A binder for this site on coatomer subunit zeta from Parabasalia has to cover greasy and charged side chains that lie side by side. Exposed leucines sit among acidic residues on one helix, flanked by a polar loop, a strand and the N-terminal helix. Every effect on binding described here comes from computation on modeled structures, with no experiment behind it.

Target sequence: MSFQDLTKVKAVFFYSHSGSRITAQYYDNSIPDEKRTDFENNIFKRASEDFDGQIMQHEEYITVYRNCNDVVGFVVGDLKANELLLDEVLETIFTALSLVYKKVSYDDLMKQIDLLYLLLDETIEQGYIFEGDPEIVAARVVLKDDKAFAGKAVRSSQGF

The starting design, a 63-residue minibinder, meets the site mainly with its second and third helices: MTKEEVIKALKELIKEKLGDSKKLSDALLERIDRDVEILFDYRGPIDSEIIDKQAKFLVNIFR

Predicted structure:
């Protein structure tokens, strides 16, 4: 069993405490598209009963979760994953979010949802940890966002 | 700590958190052994903080 297999992420998703879906990223097809809504709803329901629980098993998957303000983030691995290593992925994501957003909240995430997509891509590539240092993740997100903004600014003539 | 000391500490802490009346299942015992092997391979020195966090996660899975 390689280290990469022990840290492989199946999915990452974020929900508000009220149950509104913010985003979900699936890194393989082990959970088929038609089952994903029920899978997420079952996990969210259990998490909403105990946001301090931090981990659960649902079906053949281990899910770690963390609550921050009015949002909850989830990292899904299979049963062969180690619980502490999966939790580190989630911690990296939340720490990086706290460096990029003023507040890790539903409103702030939705206002700049593209930053969340970019942050997840900088952290995880095809289910594998691409970058484990949250400061490096945050720096790469800011750099790539600045390049996208610079392109938009040229077309929008916002210059400042 | 040695692997054997970590496994023993983890088993005792999990039993405490689950309650003395609950046996550690064969599945949980196998998971403990596997998790300790992984921690020694990939986490370096194992301290009480790591053991406590690992026990808490296993309790929440197997509760």
């Amino acid at each position: 069993m390689s280290f990469q297999d022990l840290t492989k992420v199946k999915a990452v998703f974020f929900y508000s405490h009220s149950g509104s879906r913010i985003t979900a990223q699936y890194y393989d097809n082990s959970i088929p598209d038609e089952k994903r809504t029920d899978f997420e709803n079952n996990i969210f329901k259990r998490a909403s009963e105990d946001f301090d629980g931090q981990i659960m098993q649902h079906e053949e998957y281990i899910t770690v979760y963390r609550n921050c303000n009015d949002v909850v983030g989830f990292v899904v691995g299979d049963l062969k994953a180690n619980e502490l290593l999966l939790d580190e992925v989630l911690e990296t994501i939340f720490t990086a979010l706290s460096l990029v957003y003023k507040k890790v909240s539903y409103d702030d995430l939705m206002k700049q949802i593209d930053l969340l997509y970019l942050l997840l891509d900088e952290t995880i590539e095809q289910g594998y940890i691409f970058e484990g240092d949250p400061e490096i993740v945050a720096a790469r997100v800011v750099l790539k966002d600045d390049k996208a903004f610079a392109g938009k600014a040229v077309r929008s003539s916002q210059g400042f | 700590m040695t692997k054997e000391e970590v496994i023993k500490a983890l088993k005792e802490l999990i039993k405490e958190k689950l309650g003395d009346s609950k046996k550690l299942s064969d599945a949980l015992l196998e998971r403990i052994d596997r998790d300790v092997e992984i921690l020694f391979d990939y986490r370096g020195p194992i301290d009480s903080e790591i053991i406590d966090k690992q026990a808490k996660f296993l309790v929440n899975i197997f509760r």

The first candidate is L39Y, in helix 2, where the leucine rests on the target's L84. Introducing it is predicted to leave binding about the same, so it is not kept. The tyrosine reaches target L84 and L85 and hydrogen-bonds to E88, but binder R34 and D35 lose hydrogen bonds to the target's loop, which may cancel the gain.

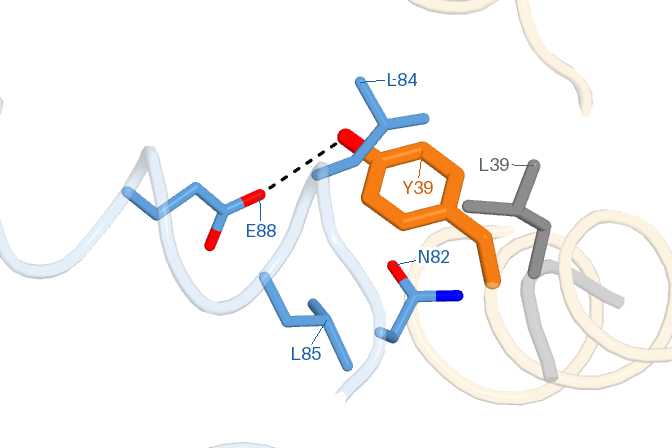
L39Y beside target N82, L84, L85 and E88, with the old side chain gray, the new one orange and the target's residues blue. Here and below, any dashes link polar atoms that lie close in one sampled model; the discussion ignores those that don't recur across predictions.

I50G/K53G/N60Q alters helix 3. I50 grazes the target's L84, K53 lies against L84 and pairs with D87, and N60 touches I55 and hydrogen-bonds to the G53 backbone. The candidate is predicted to be far looser than the best design so far. It has no reliable docked position; two glycines remove contacts and could also destabilize the helix.

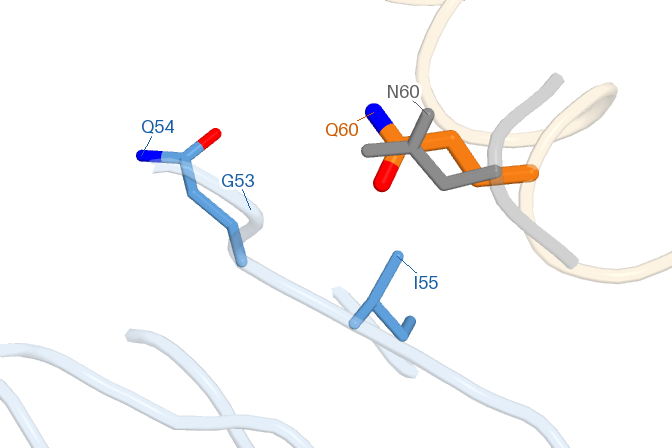
N60Q with target G53, Q54 and I55.

R34E reverses the charge of a helix 2 residue that leans on the target's K80 and hydrogen-bonds to the backbone of L79 and A81. With this substitution, predicted affinity holds roughly steady, and the starting design stays. The glutamate makes no lasting contact, which suggests that the arginine's hydrogen bonds add little.

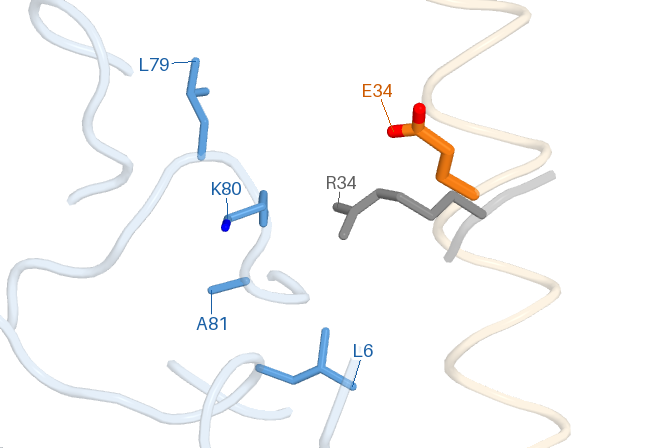
R34E with target L6, L79, K80 and A81.

In R31F/D35V/K56V, R31 starts out salt-bridged to the target's E83, D35 hydrogen-bonds to N82 while sitting near the like-charged E83, and K56 brushes Q54. The modeling suggests that the trio greatly loosens binding. No dependable complex emerges, perhaps because nonpolar side chains now face a polar loop and E83 has lost its counter-charge.

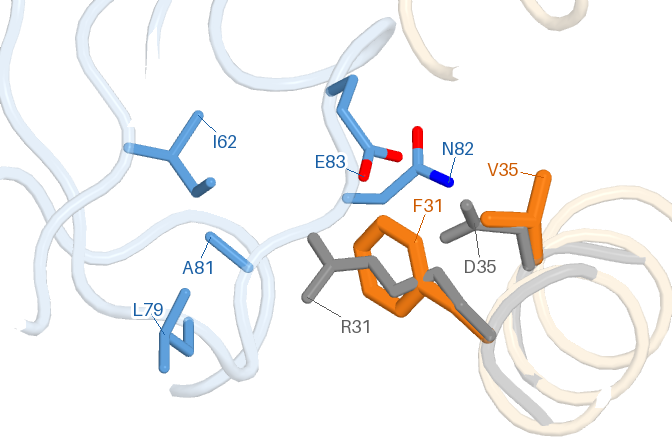
R31F/D35V laid onto the earlier design's pose, with target I62, L79, A81, N82 and E83.

F57L shrinks a helix 3 residue nestled among the target's Q54, I55, E83, L84 and D87. It is expected to make the binder bind better, and this becomes the best design so far. Leucine keeps the same neighbors, while binder R31 now packs against target I62 and E83 and the D35 backbone bonds to N82. Binder R34 gives up its bonds to the target backbone, and L39 shifts from L84 to N82 and L85. The smaller side chain plausibly lets the helices settle more snugly.

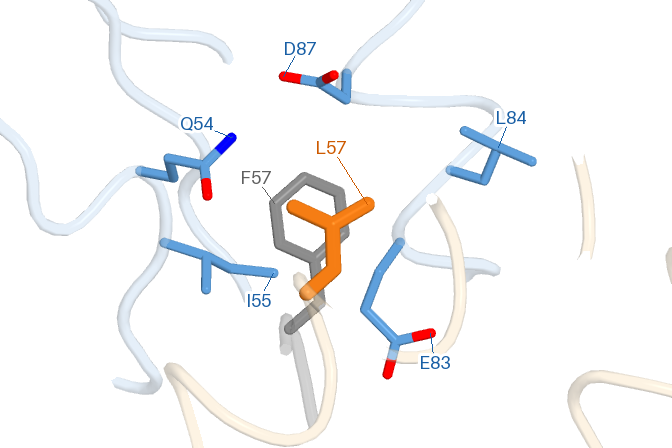
F57L with target Q54, I55, E83, L84 and D87.

Next, on the F57L background, comes Y42W/K53M/N60F. Y42 lies on the target's F3 and bonds to its backbone, K53 covers L84, and N60 hydrogen-bonds to G53 and Q54. Introducing these substitutions is predicted to lower binding sharply. The binder finds no convincing placement, and added bulk or lost hydrogen bonds could each be responsible.

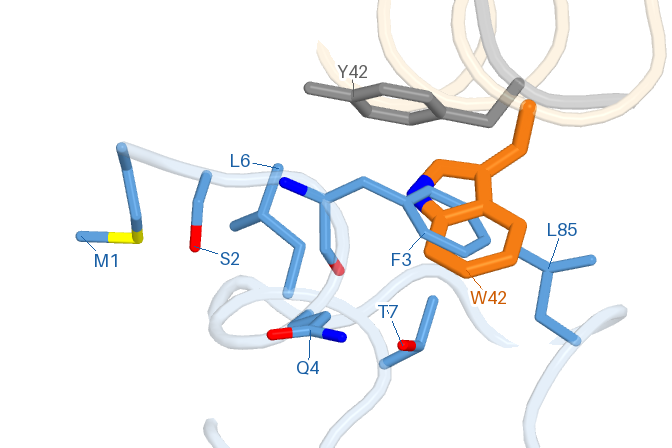
Y42W laid onto the earlier design's pose, with target F3, Q4, L6, T7 and L85.

L39M/R43F replaces the leucine against the target's N82 and L85 and the loop arginine that pairs with E88. The computed result is a looser binder than the best design so far. F43 settles on target L84 and L85, M39 only skims L84, and the contacts that R31 and D35 gained with F57L disappear. The new nonpolar packing apparently cannot make up for these losses and the missing salt bridge.

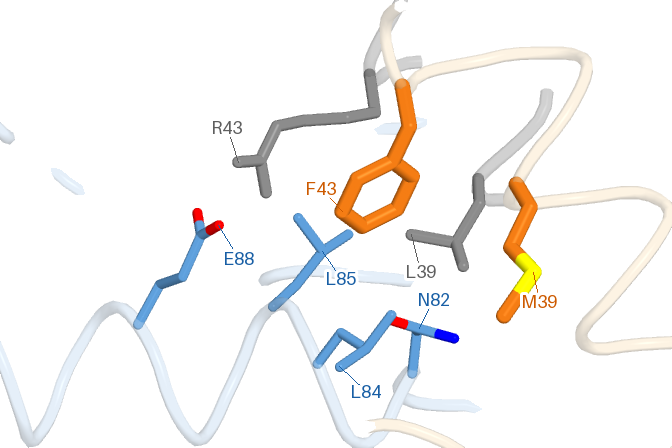
L39M/R43F with target N82, L84, L85 and E88.

R43Q/L57N puts amides in place of the arginine paired with the target's E88 and the leucine between I55 and L84. Through this pair, predicted affinity falls steeply. The model cannot place the binder with confidence, possibly because a salt bridge and a central hydrophobic contact go at once.

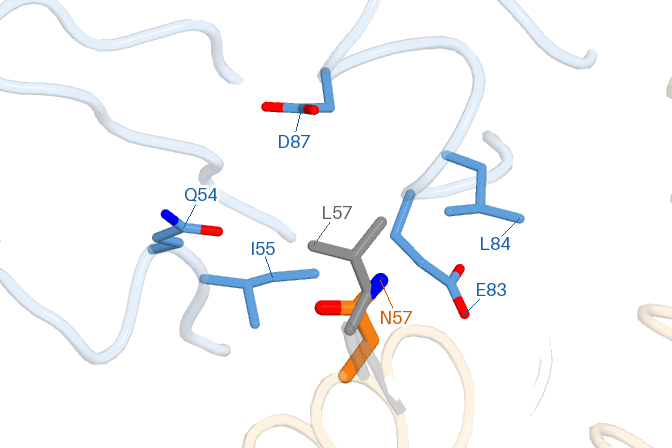
L57N with target Q54, I55, E83, L84 and D87.

L39F/I50F places aromatic rings where L39 meets the target's N82 and L85 and where I50 meets L84. The modeling points to much weaker binding, and no well-defined complex forms. Since tyrosine at 39 is tolerated in the starting design, a ring there is not enough to explain this; crowding from F50 or from both rings may be the cause.

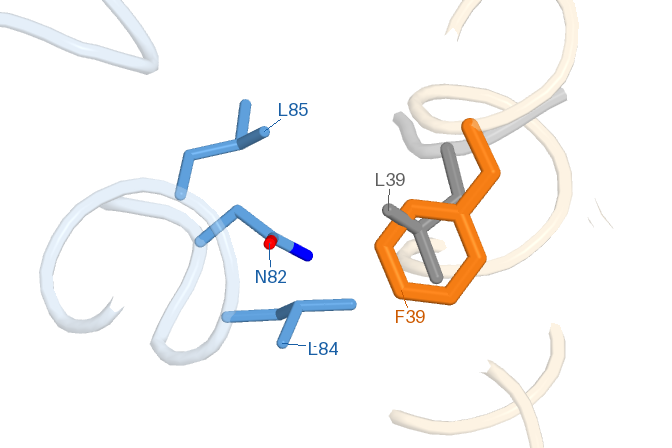
L39F with target N82, L84 and L85.

N60K/I61L changes the end of helix 3, where N60 hydrogen-bonds to the target's G53 and Q54, and I61 touches I55 and E83. The pair is predicted to make the binder bind better, and both join F57L in the best design so far. K60 reaches the target's D52 backbone and both bonds to and lies along Q54. L61 adds target M56, Q57 and I62 to the old contacts, and binder L58 now meets E83. Broader coverage of the strand is the likely benefit, though the credit cannot be divided.

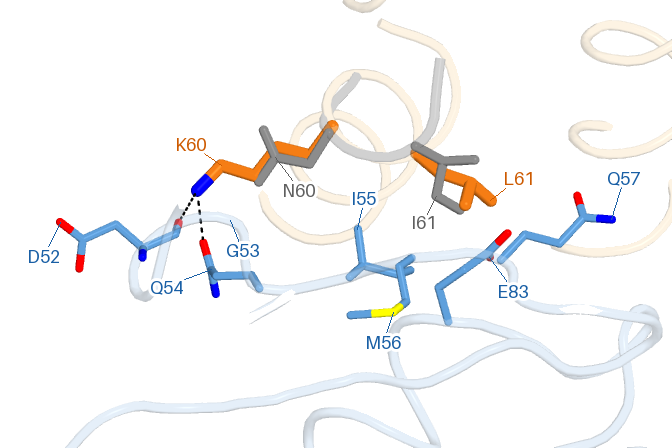
N60K/I61L with target D52, G53, Q54, I55, M56, Q57 and E83.

In Y42F/I50F/L57Q, Y42 currently rests on the target's T7, I50 just reaches L84, and L57 sits against E83, L84 and D87. Introducing all three is expected to lower binding greatly. The docking becomes uncertain, as with L57N, which fits a need for a nonpolar residue at 57, although the other two substitutions may contribute.

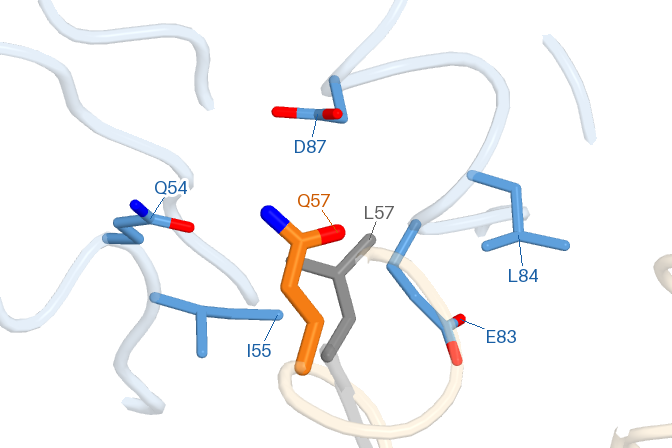
L57Q with target Q54, I55, E83, L84 and D87.

R31K/R34L/D41A runs along helix 2. R31 touches the target's I62, pairs with E83 and bonds to the L79 and A81 backbone; R34 lies on K80, and D41 on F3. This candidate is modeled as tighter than the best design so far and takes its place. K31 retains the salt bridge and the A81 bond and leans on target K80, L34 spans L6 and K80, and A41 scarcely reaches F3. Binder D35, Y42 and R43 gain packing on target N82, Q4 and E88, respectively. Less charge beside the target's nonpolar F3 and L6 may help, but the substitutions are not separated.

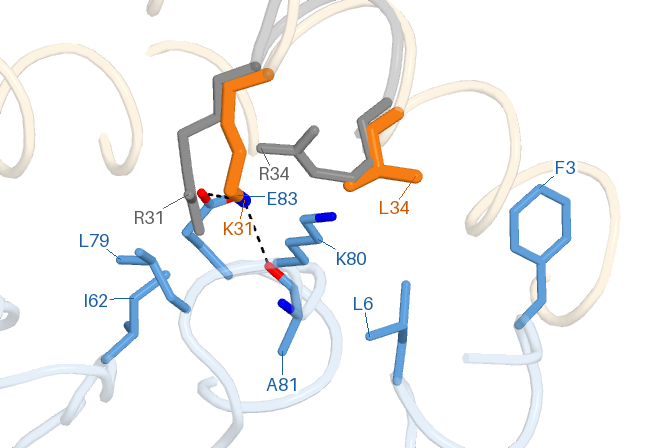
R31K/R34L with target F3, L6, I62, L79, K80, A81 and E83.

D35L/Y42F/R43Q alters three polar side chains. D35 sits against the target's N82, Y42 covers F3, Q4 and T7 and bonds to the Q4 backbone, and R43 lies over L85 and pairs with E88. With these substitutions, computed affinity drops a long way. No trustworthy binding mode remains, perhaps because the tyrosine hydroxyl and the salt bridge vanish together.

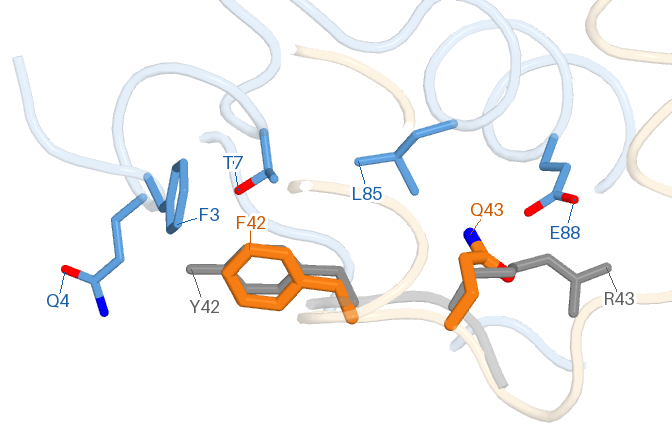
Y42F/R43Q with target F3, Q4, T7, L85 and E88.

D35N/L39Y/R43H involves D35, close to the target's acidic E83, along with L39 on N82 and R43 on L85 and E88. The modeled complex suggests that binding loosens greatly. Yet N35 hydrogen-bonds to target E83, Y39 covers L84 and L85, and H43 hydrogen-bonds to E88. The salt bridge is gone, and binder K31, L34 and E37 lose their packing on target K80, L6 and F3. These losses probably outweigh relief of the charge repulsion.

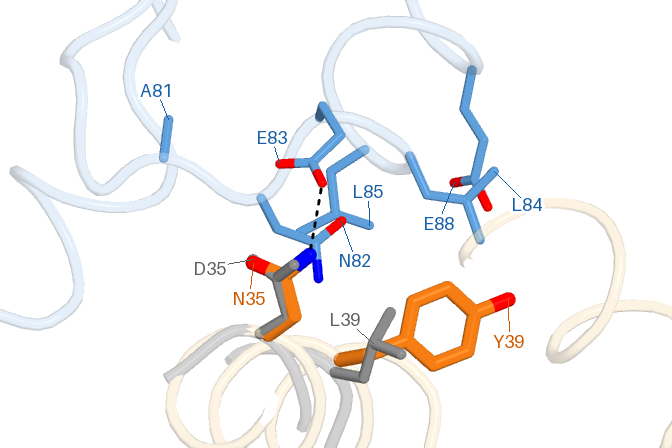
D35N/L39Y with target A81, N82, E83, L84, L85 and E88.

D35I/R43I puts isoleucines at the binder's contacts with the target's N82 and E88. It is predicted to make the binder bind much worse. The complex is left unresolved; neither branched nonpolar side chain can offer polar interactions to these partners, which may be why.

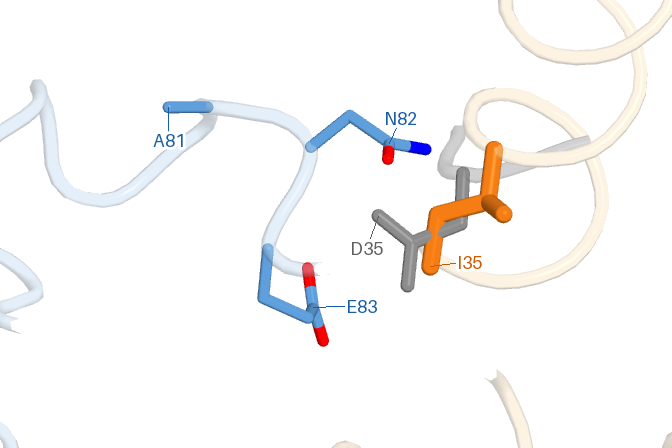
D35I with target A81, N82 and E83.

I38L swaps isomers at a helix 2 position touching the target's F3, L6 and N82. Introducing it is expected to leave binding essentially intact, and isoleucine stays. Leucine keeps those contacts and adds target A81, so either shape seems to fit.

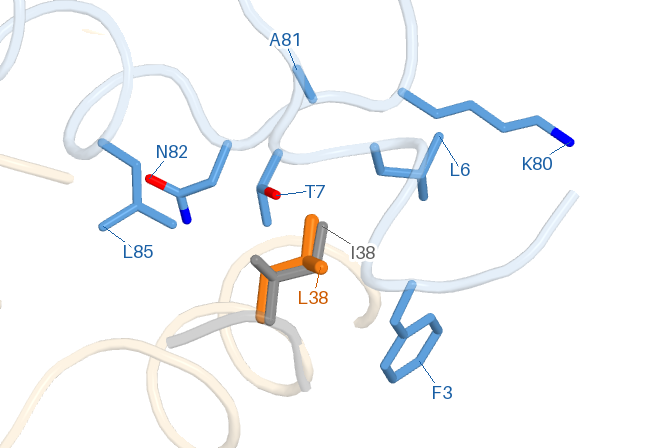
I38L with target F3, L6, A81 and N82.

K31S/I38V/K60S shortens three side chains: K31, paired with the target's E83; I38, on F3, L6 and N82; and K60, bonded to D52 and Q54. The prediction is far looser binding than for the best design so far. No clear docked arrangement survives, probably because the shorter residues cannot reach their partners.

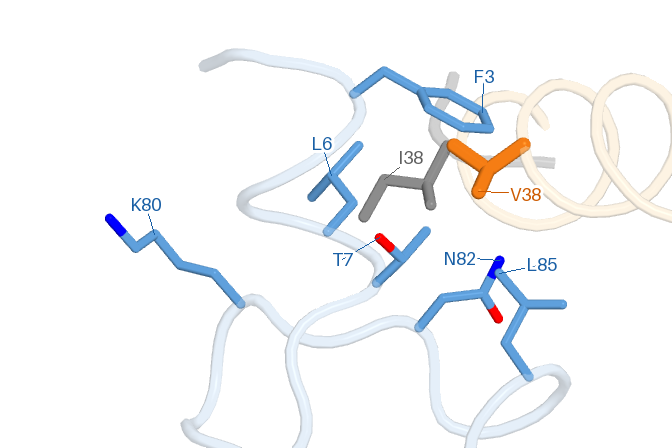
I38V with target F3, L6, T7, K80, N82 and L85.

The best design overall carries R31K/R34L/D41A/F57L/N60K/I61L. It has a confidently modeled interface and is predicted to bind far better than the start.

Final sequence: MTKEEVIKALKELIKEKLGDSKKLSDALLEKIDLDVEILFAYRGPIDSEIIDKQAKLLVKLFR

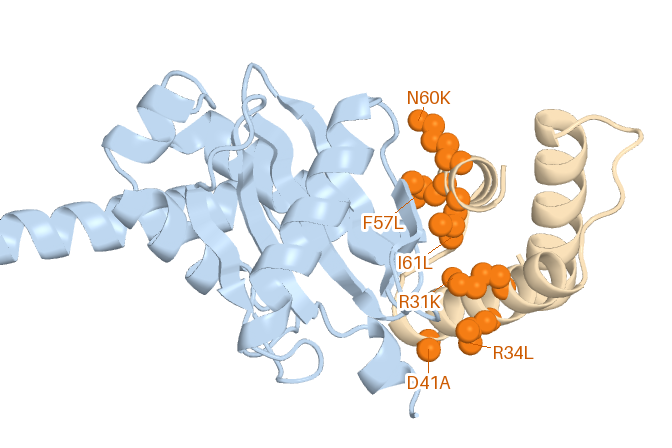
The final complex, with the target pale blue, the binder pale orange and side chains that differ from the start as orange spheres.

The predictions favor medium-sized aliphatic residues over the target's nonpolar patches. The clearest case is leucine rather than phenylalanine at binder position 57, between target I55 and L84. Leucine at 61 covers the target's strand, isoleucine or leucine at 38 meets F3 and L6, and leucine suits 34, where arginine appears dispensable.

Around this core, the favored design keeps polar partners: binder K31 for target E83, R43 for E88, K60 for D52 and Q54, Y42 for the N-terminal helix, D35 for N82, and Q54 for N82 and E83. Every candidate that replaces D35, Y42 or R43 is predicted to bind worse, though always in company with other substitutions. With the same caveat, the predictions argue against amides at 57, phenylalanine at 50, glycines in helix 3, and giving up the salt bridges to the target's E83 and E88.